# Lecture Notes: Side-Chain Changes in a Nanobody Facing an HTH IclR-Type Domain

The target was an HTH IclR-type domain-containing protein from Microbacteriaceae; domains of this family typically bind DNA. The binder was a nanobody, a single antibody domain that meets its target mainly through three loops, CDR1, CDR2 and CDR3. Every structure and every binding outcome below was inferred by computation, not observed in an experiment. Residues are numbered sequentially along each chain as shown, not by an antibody scheme.

Target sequence: MADLSCLELQLALNTVEGVELMRALDSGPLTLSDLGRHTGVDVLPLARITRTLMGYGVLVRRQNGEYARTDISAREAVAH

Starting nanobody sequence: QVQLVESGGGSVQAGGSLRLSCAASGVTISSLDMGWFRQAPGKQREFVAAILAEDDEKYYADSVKGRFTITRDNAKNTMYLQMDSLKPEDTAVYYCNAFDGLSILNSKSYWGQGTQVTVSS

In the starting model, the nanobody sat over the target's helical residues from Val43 to Arg51. Binder Asp33 (CDR1) formed a salt bridge with target Arg48 and lay against target Leu44. From CDR2, Glu54, Asp55 and Glu57 paired with target arginines, Leu52 covered Ala47 and Arg51, and Tyr59 reached Leu32, Arg61 and Tyr67. From CDR3, Asn97 and Phe99 met Leu44, while Ile104 and Leu105 lay on a second greasy patch around Leu11. Each candidate below was built on the best design so far, called the incumbent.

Candidate 1. The change was aspartate in place of Ala98, in CDR3. Computed against the incumbent, it was negative for binding, so the incumbent stayed. Ala98 had made only slight contact with target Leu44, and with aspartate the model gave no placement reliable enough to read contacts from. A likely reason is that a charged side chain sits poorly beside a leucine.

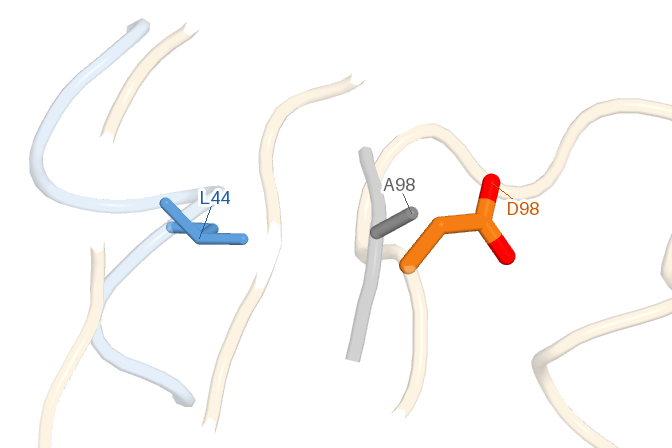
Aspartate in place of Ala98, near target Leu44; the old side chain is gray, the new one orange and the target's residues blue. Here and below, any dashes link polar atoms that lie close in one sampled model; the text goes by what most predictions agree on, which may be fewer bonds.

Candidate 2. Two changes came together: glutamate in place of Asp33 (CDR1) and valine in place of Ala98 (CDR3). The pair was expected to leave the complex with the target about unchanged, and the incumbent was kept. Glu33 still lay on target Leu44 but lost the salt bridge with Arg48, and binder Glu54 lost its bridges to Arg48 and Arg51. Val98 touched Leu44 as lightly as alanine had. Glu57 gained contact with Arg61, which may have offset part of the loss.

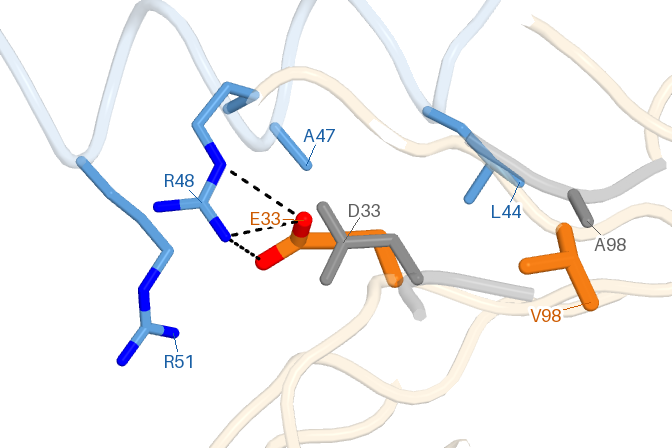
Glutamate in place of Asp33 and valine in place of Ala98, with target Leu44, Ala47, Arg48 and Arg51.

Candidate 3. Isoleucine in place of Asp33 was combined with arginine in place of Gly35, both in CDR1. In this variant, the predicted bond with the target was weaker than in the incumbent, which remained. Asp33 had paired with target Arg48, and Gly35 had grazed Leu44; neither replacement had a dependable placement. Isoleucine cannot offer Arg48 a negative charge, and arginine is far bulkier than glycine, but the pair does not show which change did the harm.

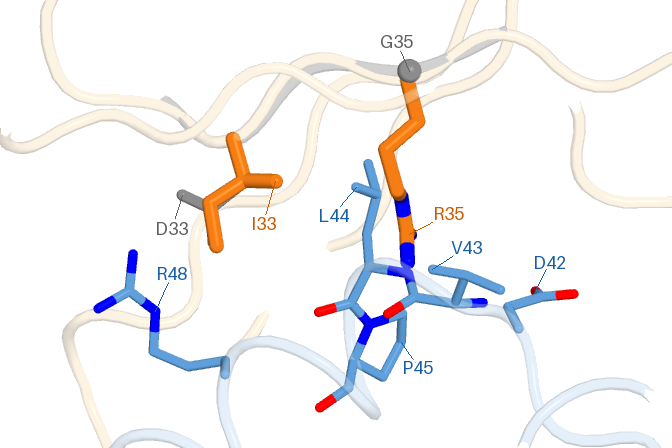
Arginine in place of Gly35 and isoleucine in place of Asp33, laid onto the earlier design's pose, with target Leu44 and Arg48 among the residues drawn.

Candidate 4. Aspartate replaced Glu57 (CDR2) and asparagine replaced Phe99 (CDR3). For this variant, the predicted strength of binding persisted at about the same level, and neither change was carried forward. Glu57 had bridged target Arg51 and Arg61, whereas the shorter Asp57 only brushed them. Phe99 had covered Leu44, Pro45 and Arg48; Asn99 kept Leu44 alone. Contacts were lost at both positions, so they do not explain why the prediction held.

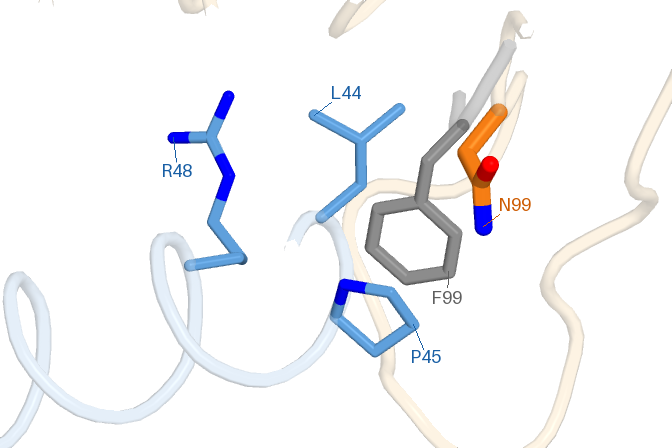
Asparagine in place of Phe99, with target Leu44, Pro45 and Arg48.

Candidate 5. Proline in place of Asp33 (CDR1) was paired with isoleucine in place of Leu105 (CDR3). Together they seemed to diminish the predicted affinity, and the incumbent stayed. Asp33 had held target Arg48 and Leu105 had rested on Leu11, but neither new residue was placed with confidence. Proline removes the acid facing Arg48, a plausible cause, though the isoleucine cannot be cleared.

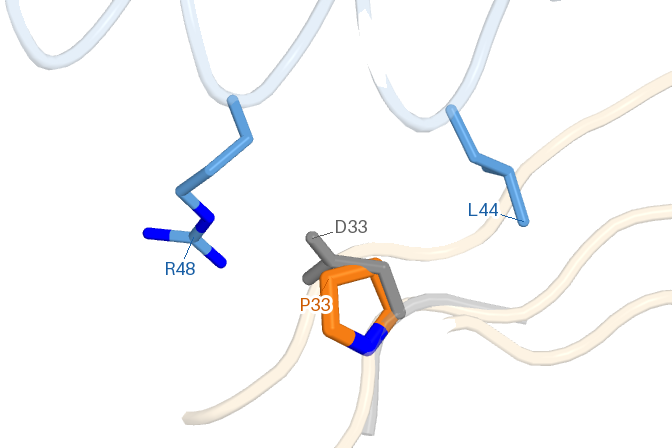
Proline in place of Asp33, laid onto the earlier design's pose, with target Leu44 and Arg48.

Candidate 6. The single change was tyrosine in place of Phe99, in CDR3. Computed against the incumbent, it was positive for binding, and it became the new incumbent. Tyr99 met the same target residues as Phe99 had: Leu44, Pro45 and Arg48. The contacts therefore do not account for the gain. Tyrosine keeps the aromatic ring and adds a polar hydroxyl, which may suit a site that is part greasy and part charged.

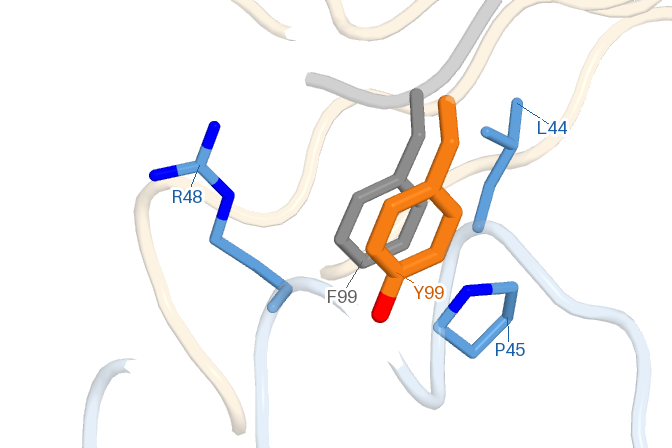
Tyrosine in place of Phe99, with target Leu44, Pro45 and Arg48.

Candidate 7. Lysine was tried in place of Tyr99. This was expected to weaken the complex with the target, so Tyr99 stayed. Lys99 still met target Leu44 and Pro45 but no longer Arg48, and contacts elsewhere fell away: binder Tyr59 with Arg61, Asn97 with Leu44, and Ile104 with Leu11. A positive charge near Arg48 would be expected to repel it.

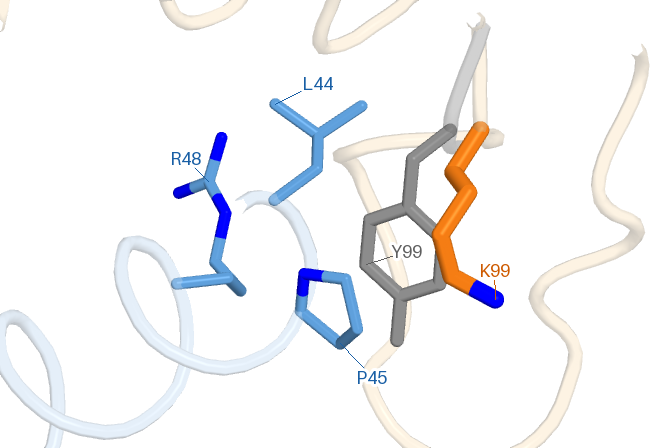
Lysine in place of Tyr99, with target Leu44, Pro45 and Arg48.

Candidate 8. Two CDR3 changes were made: glutamate in place of Asn97 and phenylalanine in place of Ile104. In this variant, the predicted bond with the target was stronger than in the incumbent, and both changes were carried forward. Ile104 had covered target Leu11 and Ala12; Phe104 kept these and added Arg48, Ile49 and Thr52. Glu97 still lay on Leu44, though close to the like-charged Asp42. Some contacts were lost, including Glu54's bridge to Arg51. The larger greasy surface of phenylalanine probably helped, but the pair was not separated.

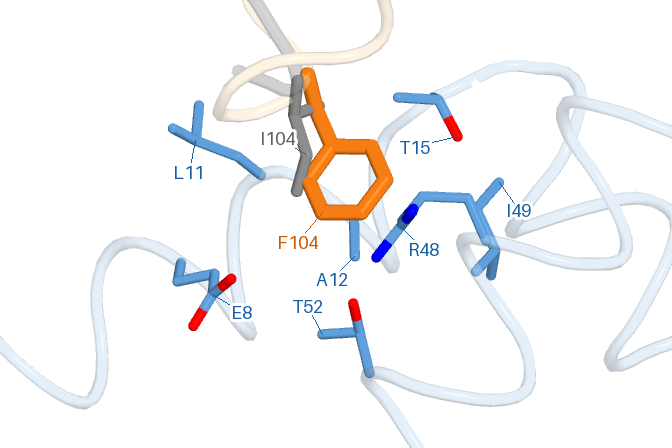
Phenylalanine in place of Ile104, with target Leu11, Ala12, Arg48, Ile49 and Thr52 among the residues drawn.

Candidate 9. Histidine was placed at Ala50, in CDR2. For this variant, the predicted strength of binding shrank greatly, and Ala50 was kept. The alanine had only grazed target Leu44, and the histidine found no convincing placement. Its bulkier, more polar ring probably suited the neighborhood of a leucine poorly.

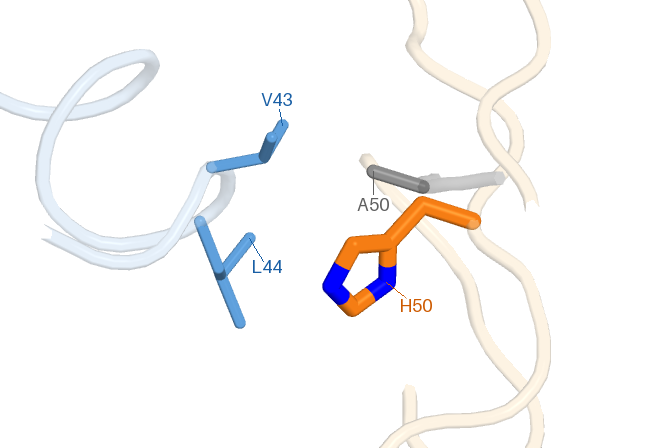
Histidine in place of Ala50, with target Val43 and Leu44.

Candidate 10. Valine in place of Ala50 was joined by glutamine in place of Leu52, both in CDR2. The pair seemed to enhance the predicted affinity, and both changes entered the new incumbent. Val50 now rested fully on target Leu44. Leu52 had covered Ala47 and Arg51; Gln52 instead hydrogen-bonded to the backbone of Ala47 and to Arg51. Glu57 lost its bridge to Arg51. A modest greasy side chain at 50 and a polar one at 52 fit their surroundings, but their shares in the gain are unknown.

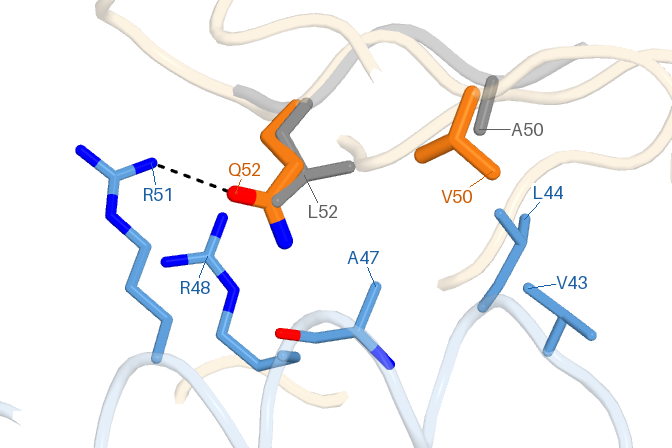
Glutamine in place of Leu52 and valine in place of Ala50, with target Leu44, Ala47 and Arg51 among the residues drawn.

Candidate 11. Arginine replaced Asp33 (CDR1) and tryptophan replaced Phe104 (CDR3). Computed against the incumbent, the pair was strongly negative for binding, and neither was kept. Asp33 had bridged target Arg48, and Phe104 had spanned Leu11, Ala12, Arg48, Ile49 and Thr52; no trustworthy pose showed either replacement. Arg33 would set positive charge against Arg48, a likely fault, while the effect of the tryptophan stayed hidden.

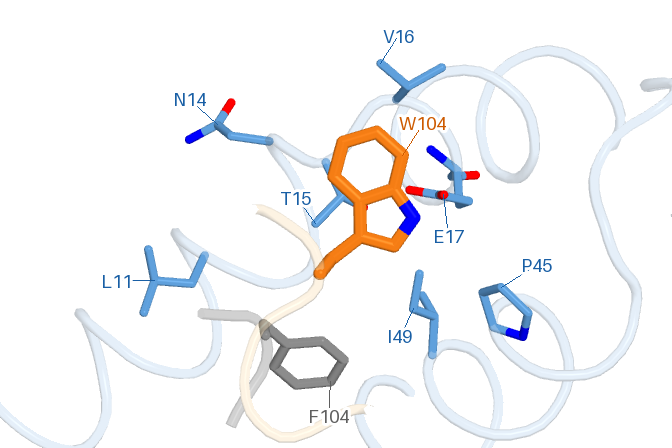
Tryptophan in place of Phe104, laid onto the earlier design's pose, with target Leu11, Pro45 and Ile49 among the residues drawn.

Candidate 12. Phenylalanine was tried in place of Glu97, in CDR3. It was expected to weaken the complex with the target severely, so Glu97 remained. The glutamate had lain on target Leu44 with Asp42 nearby, whereas the phenylalanine had no reliable placement. The position may need a polar side chain, although the contacts alone do not prove it.

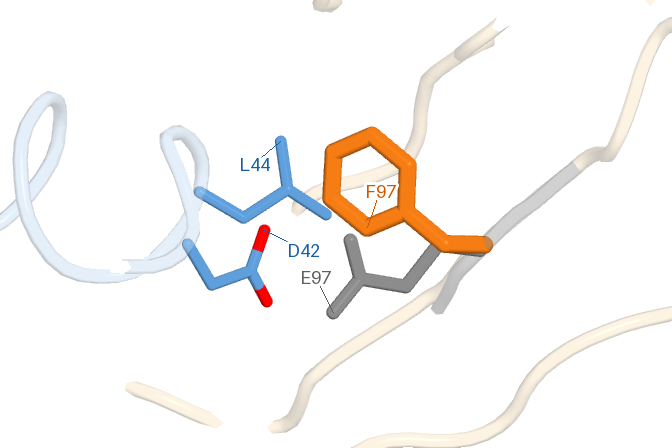
Phenylalanine in place of Glu97, laid onto the earlier design's pose, with target Asp42 and Leu44.

Candidate 13. Tryptophan in place of Gly35 (CDR1) came with isoleucine in place of Val50 (CDR2). In this variant, the predicted bond with the target was far weaker than in the incumbent, which stayed. Trp35 gained contact with target Leu44 and Ala47, but Ile50 lost Leu44 and only skimmed Ala47. The whole pose shifted, and Asp33 moved its salt bridge from Arg48 to Arg51. The bulk of tryptophan may have forced the shift, but the two changes were not tested apart.

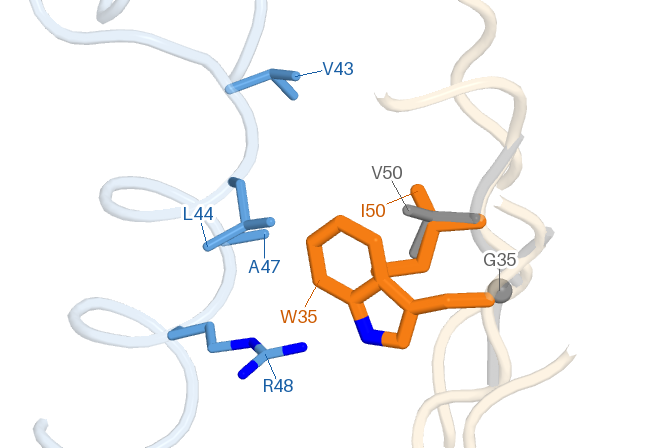
Tryptophan in place of Gly35 and isoleucine in place of Val50, with the old binder laid onto the new pose and target Val43, Leu44, Ala47 and Arg48 drawn.

Candidate 14. Arginine in place of Asp33 was now tested alone. For this variant, the predicted strength of binding again shrank greatly, and Asp33 was retained. The salt bridge with target Arg48 had no counterpart in any dependable pose. Like charges repel, which probably explains the result, and this change was enough by itself to spoil the prediction.

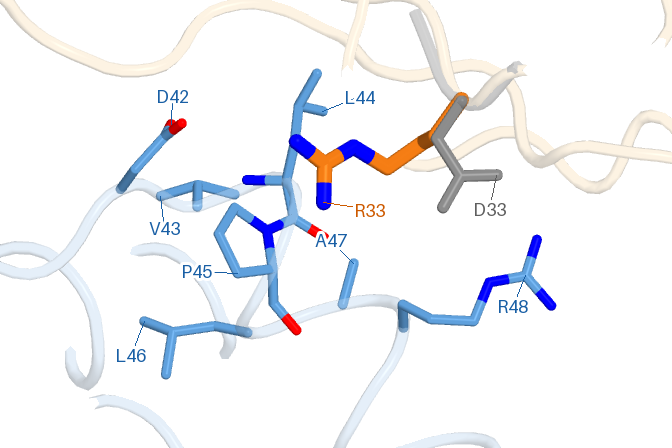
Arginine in place of Asp33, laid onto the earlier design's pose, with target Leu44 and Arg48 among the residues drawn.

Candidate 15. Isoleucine was placed at Tyr99, in CDR3. It seemed to diminish the predicted affinity drastically, and the tyrosine stayed. Tyr99 had been covering target Leu44 and Pro45; the isoleucine had no credible placement. Isoleucine is greasy but has neither ring nor hydroxyl, so greasiness alone was probably not enough here.

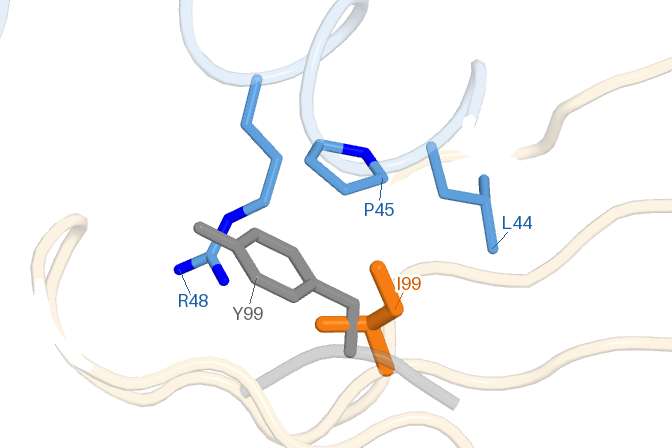
Isoleucine in place of Tyr99, with target Leu44, Pro45 and Arg48.

Candidate 16. Arginine in place of Tyr59 (CDR2) was combined with lysine in place of Ser103 (CDR3). Computed against the incumbent, the pair was positive for binding, and both changes were carried forward. Tyr59 had lain on target Leu32 and Arg61. Arg59 kept Leu32, added Ala47, and hydrogen-bonded to the backbone of Ala47 and to Thr50 and Tyr67. Lys103 touched Leu11 as faintly as the serine had. The contacts point to arginine's long, polar side chain, but no variant isolated it.

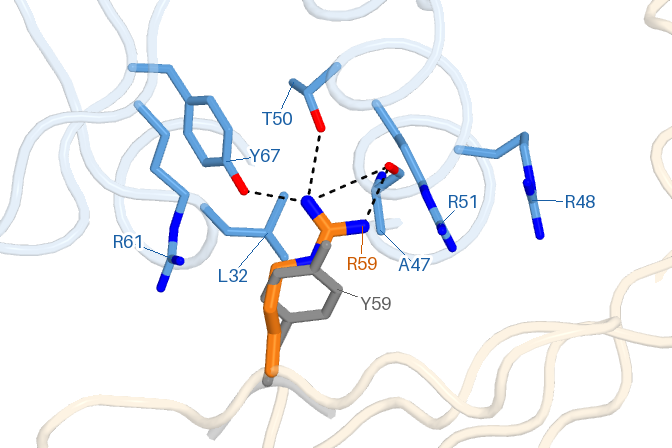
Arginine in place of Tyr59, with target Leu32, Ala47, Thr50 and Tyr67 among the residues drawn.

Candidate 17. Serine replaced Asp33 (CDR1) and histidine replaced Gln52 (CDR2). The pair was expected to weaken the complex with the target severely, and the incumbent was kept. Asp33 had bridged target Arg48, and Gln52 had bonded to Ala47's backbone and Arg51. In the new model the binder sat elsewhere: Ser33 met Glu20, and His52 met Glu20 and Arg23. Serine has no charge to hold Arg48, which may have helped release the original site, though histidine may share the blame.

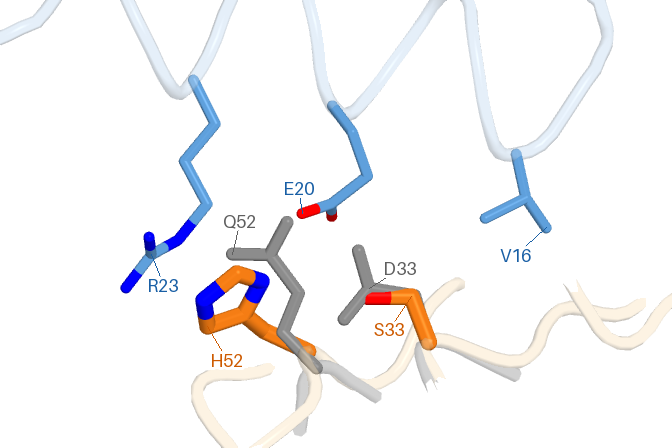
Histidine in place of Gln52 and serine in place of Asp33, with the old binder laid onto the new pose and target Val16, Glu20 and Arg23 drawn.

The overall best was therefore the design from candidate 16. It carried seven changes from the start: Val50, Gln52, Arg59, Glu97, Tyr99, Lys103 and Phe104. It was predicted to bind far better than the starting design, with a confidently modelled interface.

Final nanobody sequence: QVQLVESGGGSVQAGGSLRLSCAASGVTISSLDMGWFRQAPGKQREFVAVIQAEDDEKRYADSVKGRFTITRDNAKNTMYLQMDSLKPEDTAVYYCEAYDGLKFLNSKSYWGQGTQVTVSS

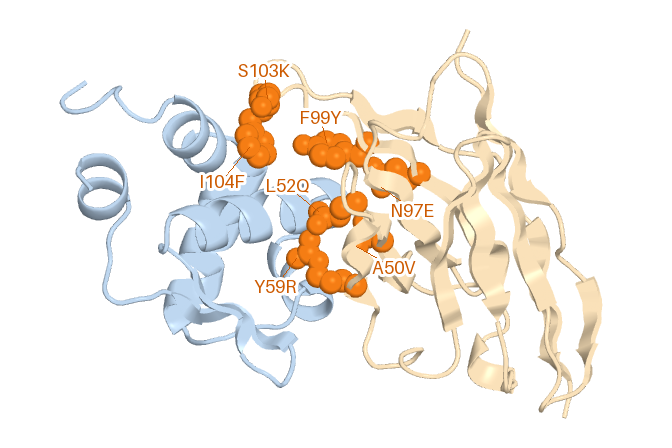
The whole final complex, with the target pale blue, the binder pale orange, and the side chains that differ from the start shown as orange spheres.

What this target wants from a binder. The predictions favored a binder that combined greasy contact with well-placed polar groups. At 33, they favored an acid facing target Arg48: aspartate was best supported, glutamate was tolerated alongside another change, and arginine alone was strongly disfavored. At 99, beside Leu44 and Pro45, tyrosine beat phenylalanine, while lysine and isoleucine did worse. At 104, phenylalanine was favored for the patch from Leu11 to Thr52, though it arrived with Glu97; tryptophan there remains unjudged. At 97, glutamate was favored over phenylalanine despite its closeness to Asp42.

In CDR2, the predictions favored a small greasy valine at 50, where histidine failed, and glutamine at 52, which could bond to Ala47's backbone and Arg51. Those two arrived together, so their separate worth is open. Arginine at 59 was favored for reaching Ala47, Thr50 and Tyr67, with the same caution about Lys103. What to avoid, by these predictions, was positive charge facing Arg48 and an acid at 98 near Leu44. Bulk at 35 is also suspect, but it was only ever tried alongside another change.